Biochemist: A leucine on a strand of ribosome-binding factor A, our target, is surrounded by side chains from both chains of an antibody Fv.

The target sequence is: MNYRPLRVANLIRDELSQLILRGMEFSGALVTVTEVVVDKKLEGAAVKVSILPSGKALDALRALKNNEKRLQRELGRKLNIRPMPKIHFELDRGPEKAAGVEKLLLGG

The starting Fv is: VH: QVQLVQSGAEVKKPGASVKVSCKASGYTFKLSLMNWMRQAPGQGLEWMGWIFPFVDLPKYADKFQGRVTFTLDTSISTAYMELSRLRSDDTAVYYCARQDLQRNIAIDYWGQGTLVTVSS VL: DVVMTQSPLSLPVTLGQPASISCRSSQSLVYSSGNTFLHWYLQKPGQSPQLLIYKVSNRFSGVPDRFSGSGSGTDFTLKISRVEAEDVGVYYCMQNDFYSATFGQGTKLEIK

Here is the predicted structure of the unmutated complex.
């Protein structure tokens, strides 16, 4: 088993979560990083984000994608990883789906 | 029914730390934000930040950055707030409160409050 | 930082009469979706705050219909159509944007 992609994924998740939380504003939505998956060659990183409430998902995801190069640069500066995997944002609907199920189970 | 039960009152000396607990029940703990507020005697409400249990992600108000730490024990649906390097002007009632993320978006259910007194 | 300013800070009211509380934000609270996350709370003497109105005008569960909220942009109002003895306490407006939250100073409502 190769542990380097998992270690890099954890570093990206932790630092990227802080960069997003401090450095970006999302009109009426909470954006959180839920998972980062780095490929074995360390060339790419899939970054899954949850966006709540769900009606804001596409606008917030677009803002994230428009900032991929900037966020990539800040990550590279902070983490000092060479080569720095290219980040790509994807929507994670897991928290939204779980909240919908809770509402049904609680009757409300 | 949503319920937040906080730990009891504390008396501390300046320079010490305090850790307040907040045990949640009646909702899915991981799917809401847990907020922390405080209220000095005779004063208004002040937001300290939140933690999102789903991803164990805290957000701190700038005023408290570096002095406050939010933590969780999700196995017992409990949130903790620790405030360090206490000063006399940290004397306040500290509240935990749930923030709904789907419908009302408000801080809708509050704990009973925990009085922390800082005196020499 | 968004500053929330309430007026009046002290509100003596005759039992059964209407009351009105104003809240003003230092910047617009309208988000791109049209949502406004402006909420109202009551803190009765010796109790924790309780939610009354969320998102400007929506009454929270169990809140009597004599409470109503209105406003937009930077200017918001809480109205009580007929004040009852149980309405005594401090009223707060609050805004949040998921990344911060700001309370107004509070308005103390008393029966005169």
């Amino acid at each position: 088993m190769n542990y380097r992609p998992l270690r890099v994924a954890n570093l990206i998740r932790d630092e990227l979560s802080q960069l997003i939380l401090r450095g970006m504003e999302f009109s009426g939505a909470l954006v959180t990083v839920t998972e980062v998956v780095v490929d074995k060659k360390l060339e790419g990183a899939a970054v899954k984000v949850s966006i709540l409430p769900s009606g804001k998902a596409l606008d917030a995801l677009r803002a994230l994608k428009n900032n991929e190069k900037r966020l990539q640069r800040e990550l590279g500066r902070k983490l000092n990883i060479r080569p720095m995997p290219k980040i790509h944002f994807e929507l994670d609907r897991g928290p939204e789906k779980a909240a919908g199920v809770e509402k049904l189970l609680l009757g409300g | 029914q949503v319920q937040l039960v906080q730990s009891g009152a504390e008396v501390k000396k300046p320079g010490a730390s305090v850790k307040v607990s907040c045990k949640a029940s009646g909702y899915t703990f991981k799917l809401s934000l847990m907020n922390w507020m405080r209220q000095a005697p005779g004063q208004g409400l002040e937001w300290m930040g939140w933690i999102f249990p789903f991803v164990d992600l805290p957000k701190y108000a700038d005023k408290f950055q570096g002095r406050v730490t939010f933590t969780l024990d999700t196995s017992i649906s409990t949130a903790y707030m620790e405030l360090s390097r206490l000063r006399s002007d940290d004397t306040a009632v500290y509240y935990c409160a749930r923030q709904d993320l789907q419908r009302n978006i408000a801080i809708d259910y509050w704990g009973q409050g925990t009085l922390v007194t800082v005196s020499s | 930082d968004v500053v929330m300013t309430q007026s009046p800070l002290s509100l003596p009211v005759t039992l059964g009469q209407p009351a009105s509380i104003s809240c003003r934000s230092s910047q617009s609270l309208v988000y791109s979706s049209g949502n406004t996350f402006l909420h109202w709370y009551l803190q009765k003497p010796g109790q924790s705050p309780q939610l009354l109105i969320y998102k400007v005008s929506n009454r929270f569960s169990g809140v009597p219909d004599r409470f109503s909220g209105s406003g937009s942009g930077t200017d918001f109002t809480l109205k009580i159509s007929r004040v009852e003895a149980e309405d005594v306490g401090v009223y707060y407006c609050m805004q949040n944007d998921f990344y911060s939250a700001t309370f107004g100073q509070g308005t103390k409502l008393e029966i005169k």

Structural biologist: That leucine is L30. All structures and outcomes here are computed rather than measured. Numbering runs sequentially along each chain; binder residues carry VH or VL, and the rest are the target's.

Biochemist: The first step is VH L31I/VL Y31S. VH L31 touches A98, and VL Y31 lies against S27 and G28. Does the pair reduce the binder's hold?

Structural biologist: No, the predicted hold becomes firmer, making this the incumbent, the best design so far and the base for what follows. VH I31 meets P95, A98 and A99 on a helix, VH F54 gains G94, and VL S31 makes no lasting contact. Better helix packing may explain it, though neither substitution is tested alone.

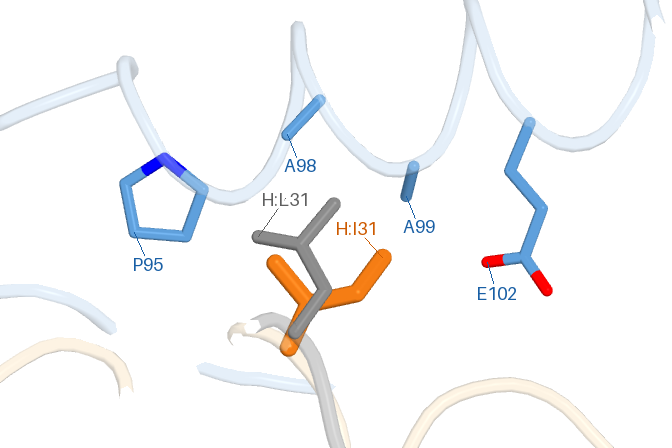
VH L31I, with the old side chain gray, the new one orange, and target P95, A98, A99 and E102 blue. Only one of the repeated predictions is pictured each time, with dashes for its possible hydrogen bonds; the text goes by what most predictions agree on, which may be fewer bonds.

Biochemist: In VH F52M/VL S32Q, the phenylalanine rests on L30, T32 and L52, and the serine hydrogen-bonds to S27. Does the variant lose or gain affinity?

Structural biologist: It loses a great deal of predicted affinity, and the Fv cannot be placed reliably. Flexible methionine may cover the strands less well than a flat ring, but the glutamine could share the blame.

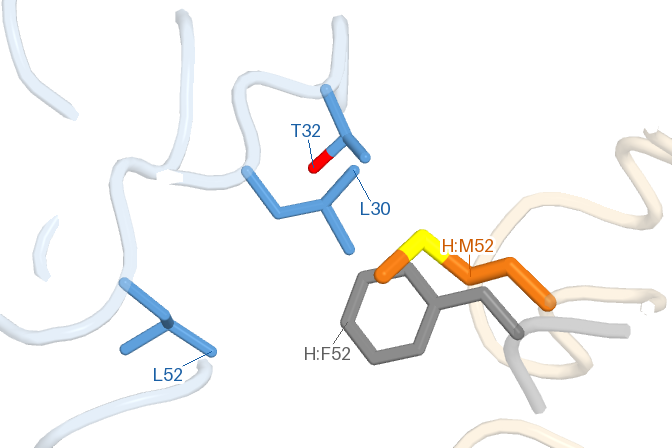
VH F52M beside target L30, T32 and L52.

Biochemist: Next is VH R98P/VL Y99M. VH R98 has no stable target contact, while VL Y99 touches L21 and L30 and hydrogen-bonds to the V31 backbone. Any binding benefit?

Structural biologist: None. It's a severe predicted liability, with no dependable binding arrangement. Methionine lacks the tyrosine's hydroxyl, and proline could distort the base of CDR-H3; either might be responsible.

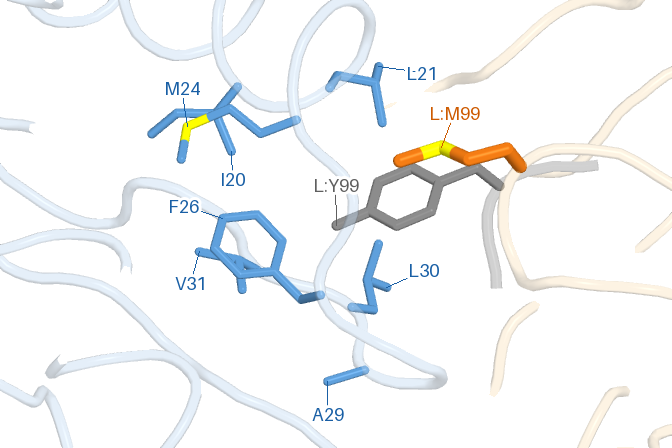
VL Y99M with target residues including L21, A29, L30 and V31.

Biochemist: VH L33N/VH F52E replaces two residues touching L30, with the phenylalanine also reaching T32 and L52. Will the binder engage more strongly?

Structural biologist: No, far less strongly in the prediction, which settles on no convincing complex. Burying polar or charged groups against leucines is costly, a plausible reason for the pair's result.

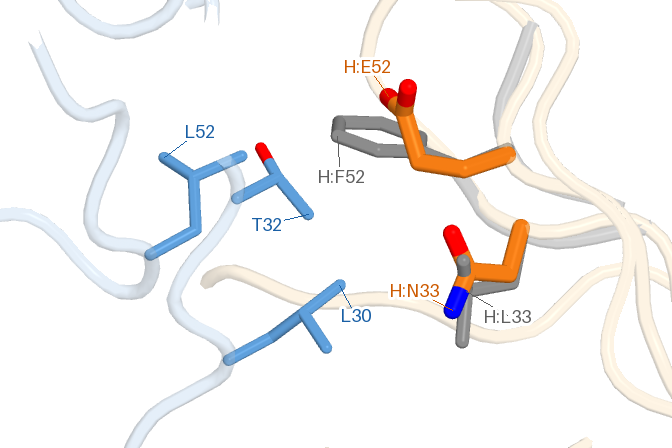
VH L33N/VH F52E laid onto the earlier design's pose, near target L30, T32 and L52.

Biochemist: VH T28 sits against E102 and hydrogen-bonds to it. Does VH T28F reduce the hold?

Structural biologist: Yes, the predicted hold is greatly reduced, and the Fv's position becomes uncertain. Phenylalanine has no hydroxyl to offer the glutamate, and its bulk may fit poorly beside the helix.

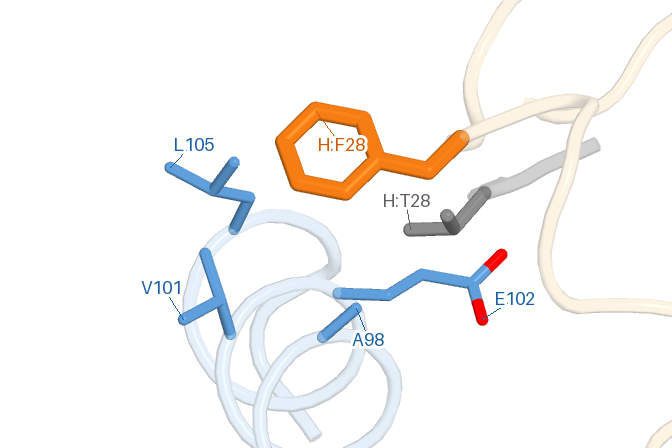
VH T28F alongside target A98, V101, E102 and L105.

Biochemist: VH R103Y/VH I105W changes two CDR-H3 residues that lack consistent target contacts. Is affinity lost or gained?

Structural biologist: Predicted affinity falls sharply. VH Y103 remains unengaged, while VH W105 lands on G28, A29 and L30. VL F98 loses those same residues and meets E25 instead. The tryptophan seems to displace a ring that already fits, so new contacts need not mean a net gain.

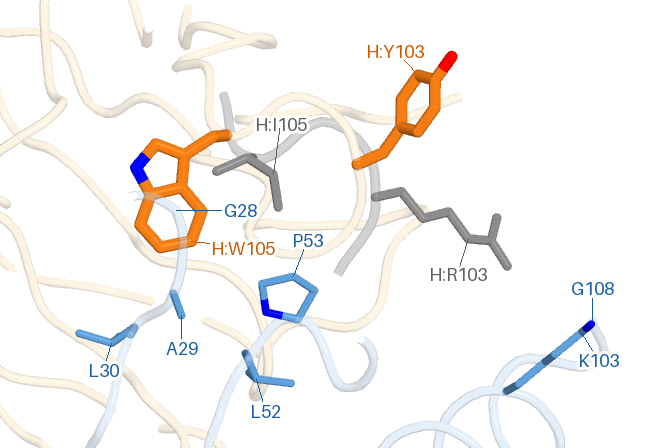
VH R103Y/VH I105W with target residues including G28, A29, L30 and K103.

Biochemist: VL S32 hydrogen-bonds to S27. Any binding benefit from VL S32N?

Structural biologist: No predicted benefit, no harm, so the incumbent stays. Asparagine touches S27 and makes a backbone hydrogen bond there. One small polar residue apparently serves about as well as the other.

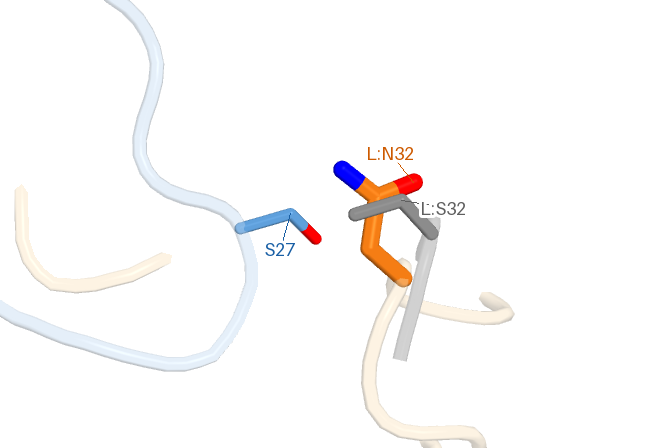
VL S32N next to target S27.

Biochemist: VH F54, in CDR-H2, lies against T34, G94 and P95. Will VH F54Y let the binder engage more strongly?

Structural biologist: Yes, more strongly by prediction, and it becomes the incumbent. The ring keeps those contacts, adds S50 and hydrogen-bonds to D92. A hydroxyl probably suits this polar edge, although the D92 bond does not persist in later models.

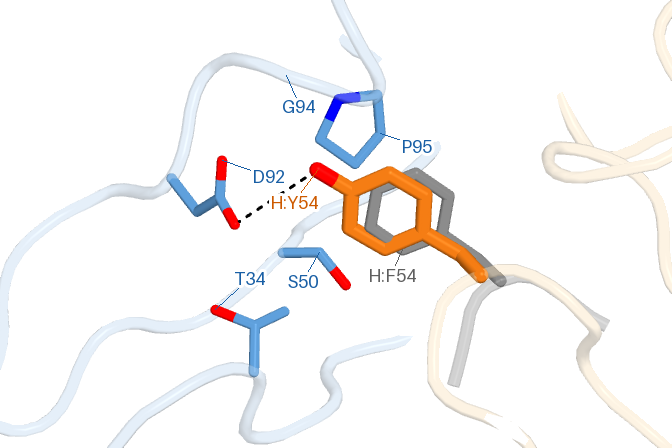
VH F54Y among target T34, S50, D92, G94 and P95.

Biochemist: VL Y99 contacts L21 and L30 and hydrogen-bonds to the backbone of A29 and V31. Does VL Y99G loosen the hold?

Structural biologist: Yes, the modelled hold is reduced. Glycine keeps none of those interactions; VH L57 also loses L21, and VL F98 loses P53. The tyrosine may both anchor CDR-L3 and steady its neighbours.

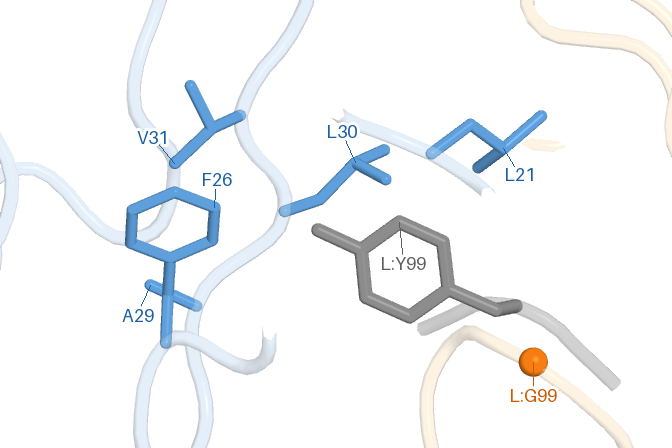
VL Y99G with target L21, F26, A29, L30 and V31.

Biochemist: VH S32, in CDR-H1, has no regular partner on the target. Does VH S32Y lose or gain affinity relative to the incumbent?

Structural biologist: It gains predicted affinity and is carried forward. The tyrosine leans on E102 and hydrogen-bonds to it, although VH F52 loses L30. The longer side chain probably delivers a hydroxyl across a gap that serine cannot span.

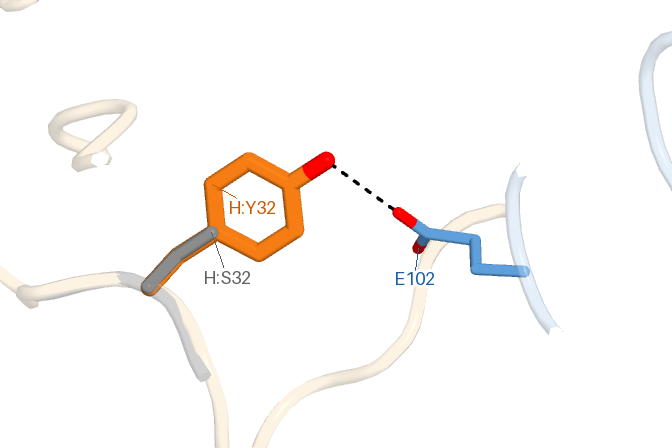
VH S32Y beside target E102.

Biochemist: VL S33 only grazes S27, G28 and K56. Any benefit from VL S33Q?

Structural biologist: Neither benefit nor harm is predicted, and serine stays. Glutamine just brushes S27 and K56, while VH R103 is no longer close to the similarly charged K103. The position seems too peripheral for this substitution to matter.

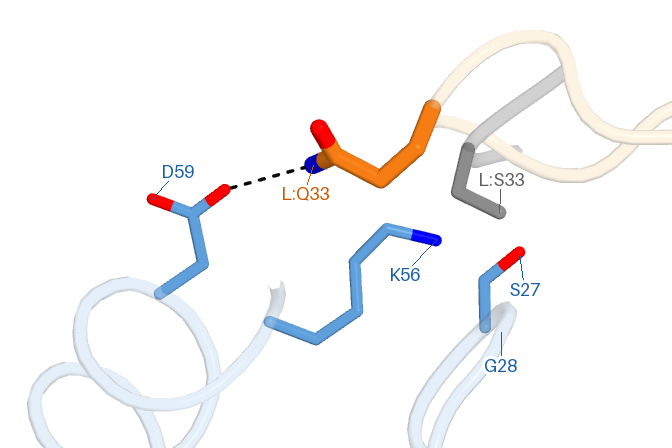
VL S33Q near target S27, G28, K56 and D59.

Biochemist: VH F52 now rests on T32 alone. Will VH F52H make the binder engage more strongly?

Structural biologist: No, less strongly in the prediction. Histidine keeps T32, but VH I31 loses P95, VH Y54 loses G94 and VH L57 loses T32, despite new contacts elsewhere with E102 and P53. A smaller, more polar ring may unsettle the surrounding packing.

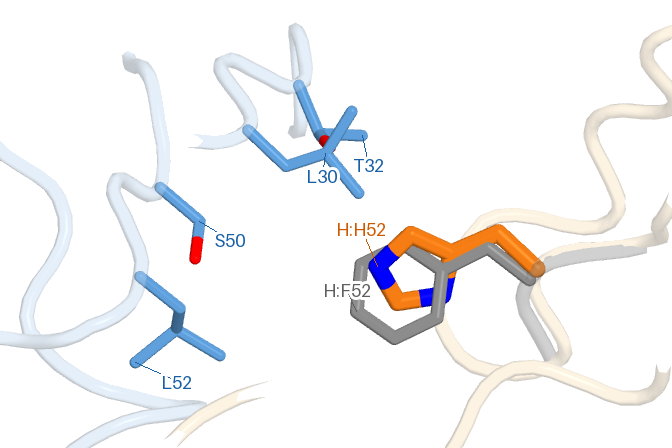
VH F52H with target L30, T32, S50 and L52.

Biochemist: VH L57 bridges L21 on a helix and T32 on a strand. Does VH L57V reduce the hold?

Structural biologist: Yes, the computed hold is reduced. Valine only skims L21 and no longer reaches T32. It is still hydrophobic, but probably too short.

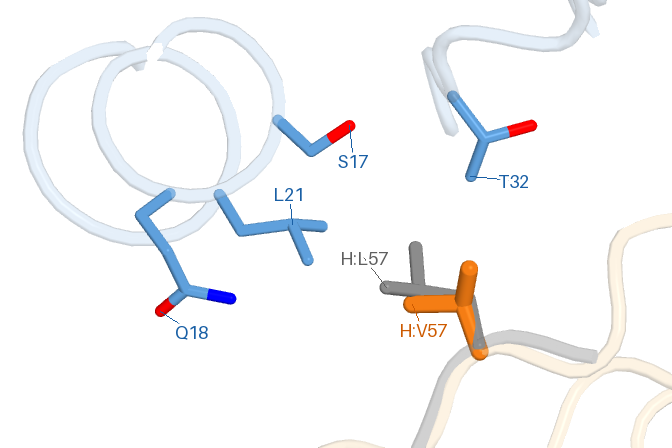
VH L57V facing target S17, Q18, L21 and T32.

Biochemist: VL Y99D replaces the ring that meets L21, L30 and the backbone of A29 and V31. Is affinity lost or gained?

Structural biologist: A large loss is predicted. The Fv docks differently, with the aspartate against L52. A short, charged side chain presumably cannot fill the tyrosine's largely hydrophobic site.

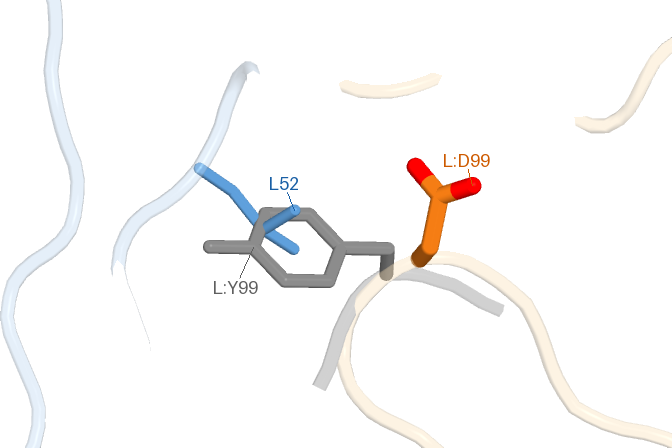
VL Y99D near target L52, with the old binder laid onto the new pose.

Biochemist: Back to VH L57 and its contacts with L21 and T32. Any binding benefit from VH L57N?

Structural biologist: None. It's a predicted liability. Asparagine makes only glancing contact with both. Taken with valine, this suggests the position needs both reach and a nonpolar tip.

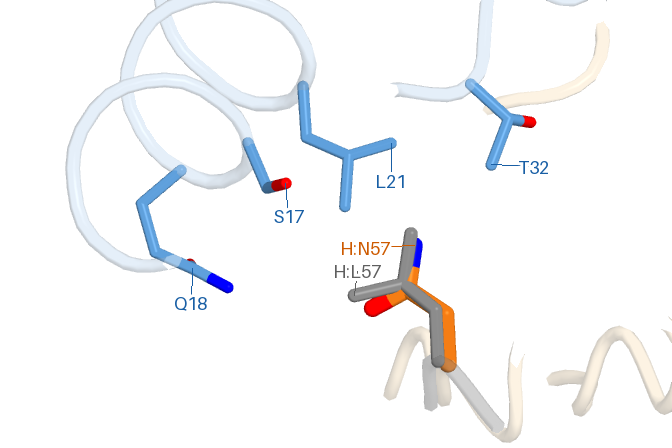
VH L57N facing target S17, Q18, L21 and T32.

Biochemist: VH T28 touches E102 and hydrogen-bonds to it through both backbone and side chain. Will VH T28R engage more strongly?

Structural biologist: No, less strongly as modelled. Arginine retains the packing and backbone bond, but the side-chain bond disappears and VH I31 loses P95. A well-placed hydroxyl seems to matter more here than an opposite charge.

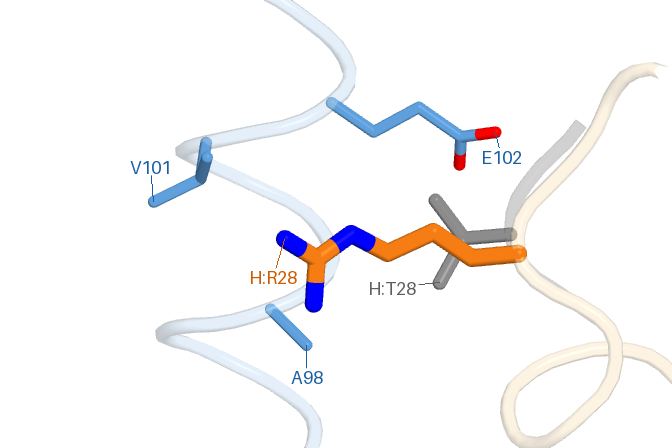
VH T28R alongside target A98, V101 and E102.

Biochemist: In VH Y54P/VH R103T, the tyrosine covers T34, G94 and P95, and the arginine sits near K103, another positive charge. Does this step reduce the hold?

Structural biologist: Yes, the predicted hold is much weaker. VH P54 has no lasting contact, VH T103 scarcely reaches K103, and VH I31 loses P95. Losing the ring probably outweighs any relief from repulsion, though the two effects are not separated.

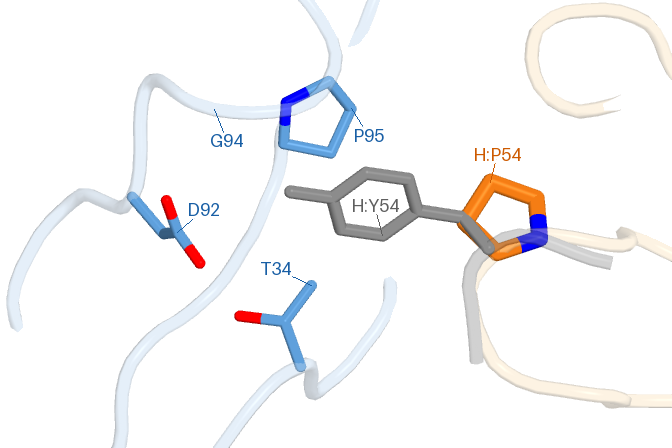
VH Y54P with target T34, D92, G94 and P95.

Biochemist: Which design comes out best overall?

Structural biologist: The one carrying VH L31I/VH S32Y/VH F54Y/VL Y31S. Its predicted binding is far better than the start's, with moderate confidence in the interface.

Its sequence is: VH: QVQLVQSGAEVKKPGASVKVSCKASGYTFKIYLMNWMRQAPGQGLEWMGWIFPYVDLPKYADKFQGRVTFTLDTSISTAYMELSRLRSDDTAVYYCARQDLQRNIAIDYWGQGTLVTVSS VL: DVVMTQSPLSLPVTLGQPASISCRSSQSLVSSSGNTFLHWYLQKPGQSPQLLIYKVSNRFSGVPDRFSGSGSGTDFTLKISRVEAEDVGVYYCMQNDFYSATFGQGTKLEIK

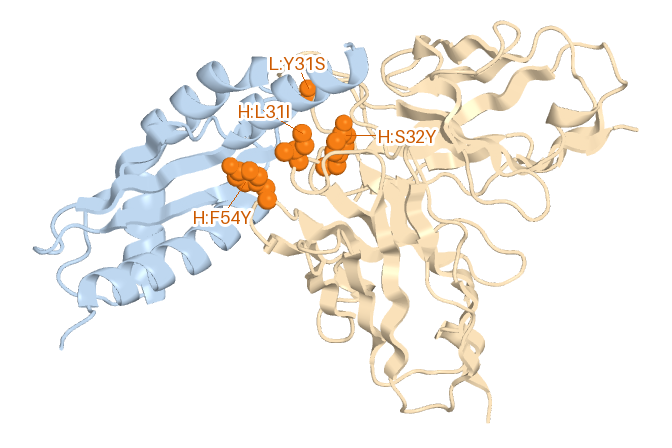
The whole final complex, with the target pale blue, the binder pale orange and side chains that differ from the start as orange spheres.

Biochemist: So what does this target want from a binder?

Structural biologist: The predictions favor hydrophobic cover over L21, L30 and T32: phenylalanine at VH 52, leucine at VH 57, and tyrosine at VL 99, which also bonds to the target backbone. VH L33, VH W50, VH L101 and VL F98 complete that patch, though none is varied alone.

Along the helix from G94 to E102, they favor tyrosine at VH 54 and hydroxyls for E102 from VH T28 and VH Y32. VH I31 fits there too, with support only from a paired step. VL 32 and VL 33 each tolerate a polar replacement without gain.

They argue against shortening the central side chains or making them polar, against trading VH T28 for something bulky, and, less directly, against proline at VH 54 or VH 98 and crowding VL F98 with a large CDR-H3 residue.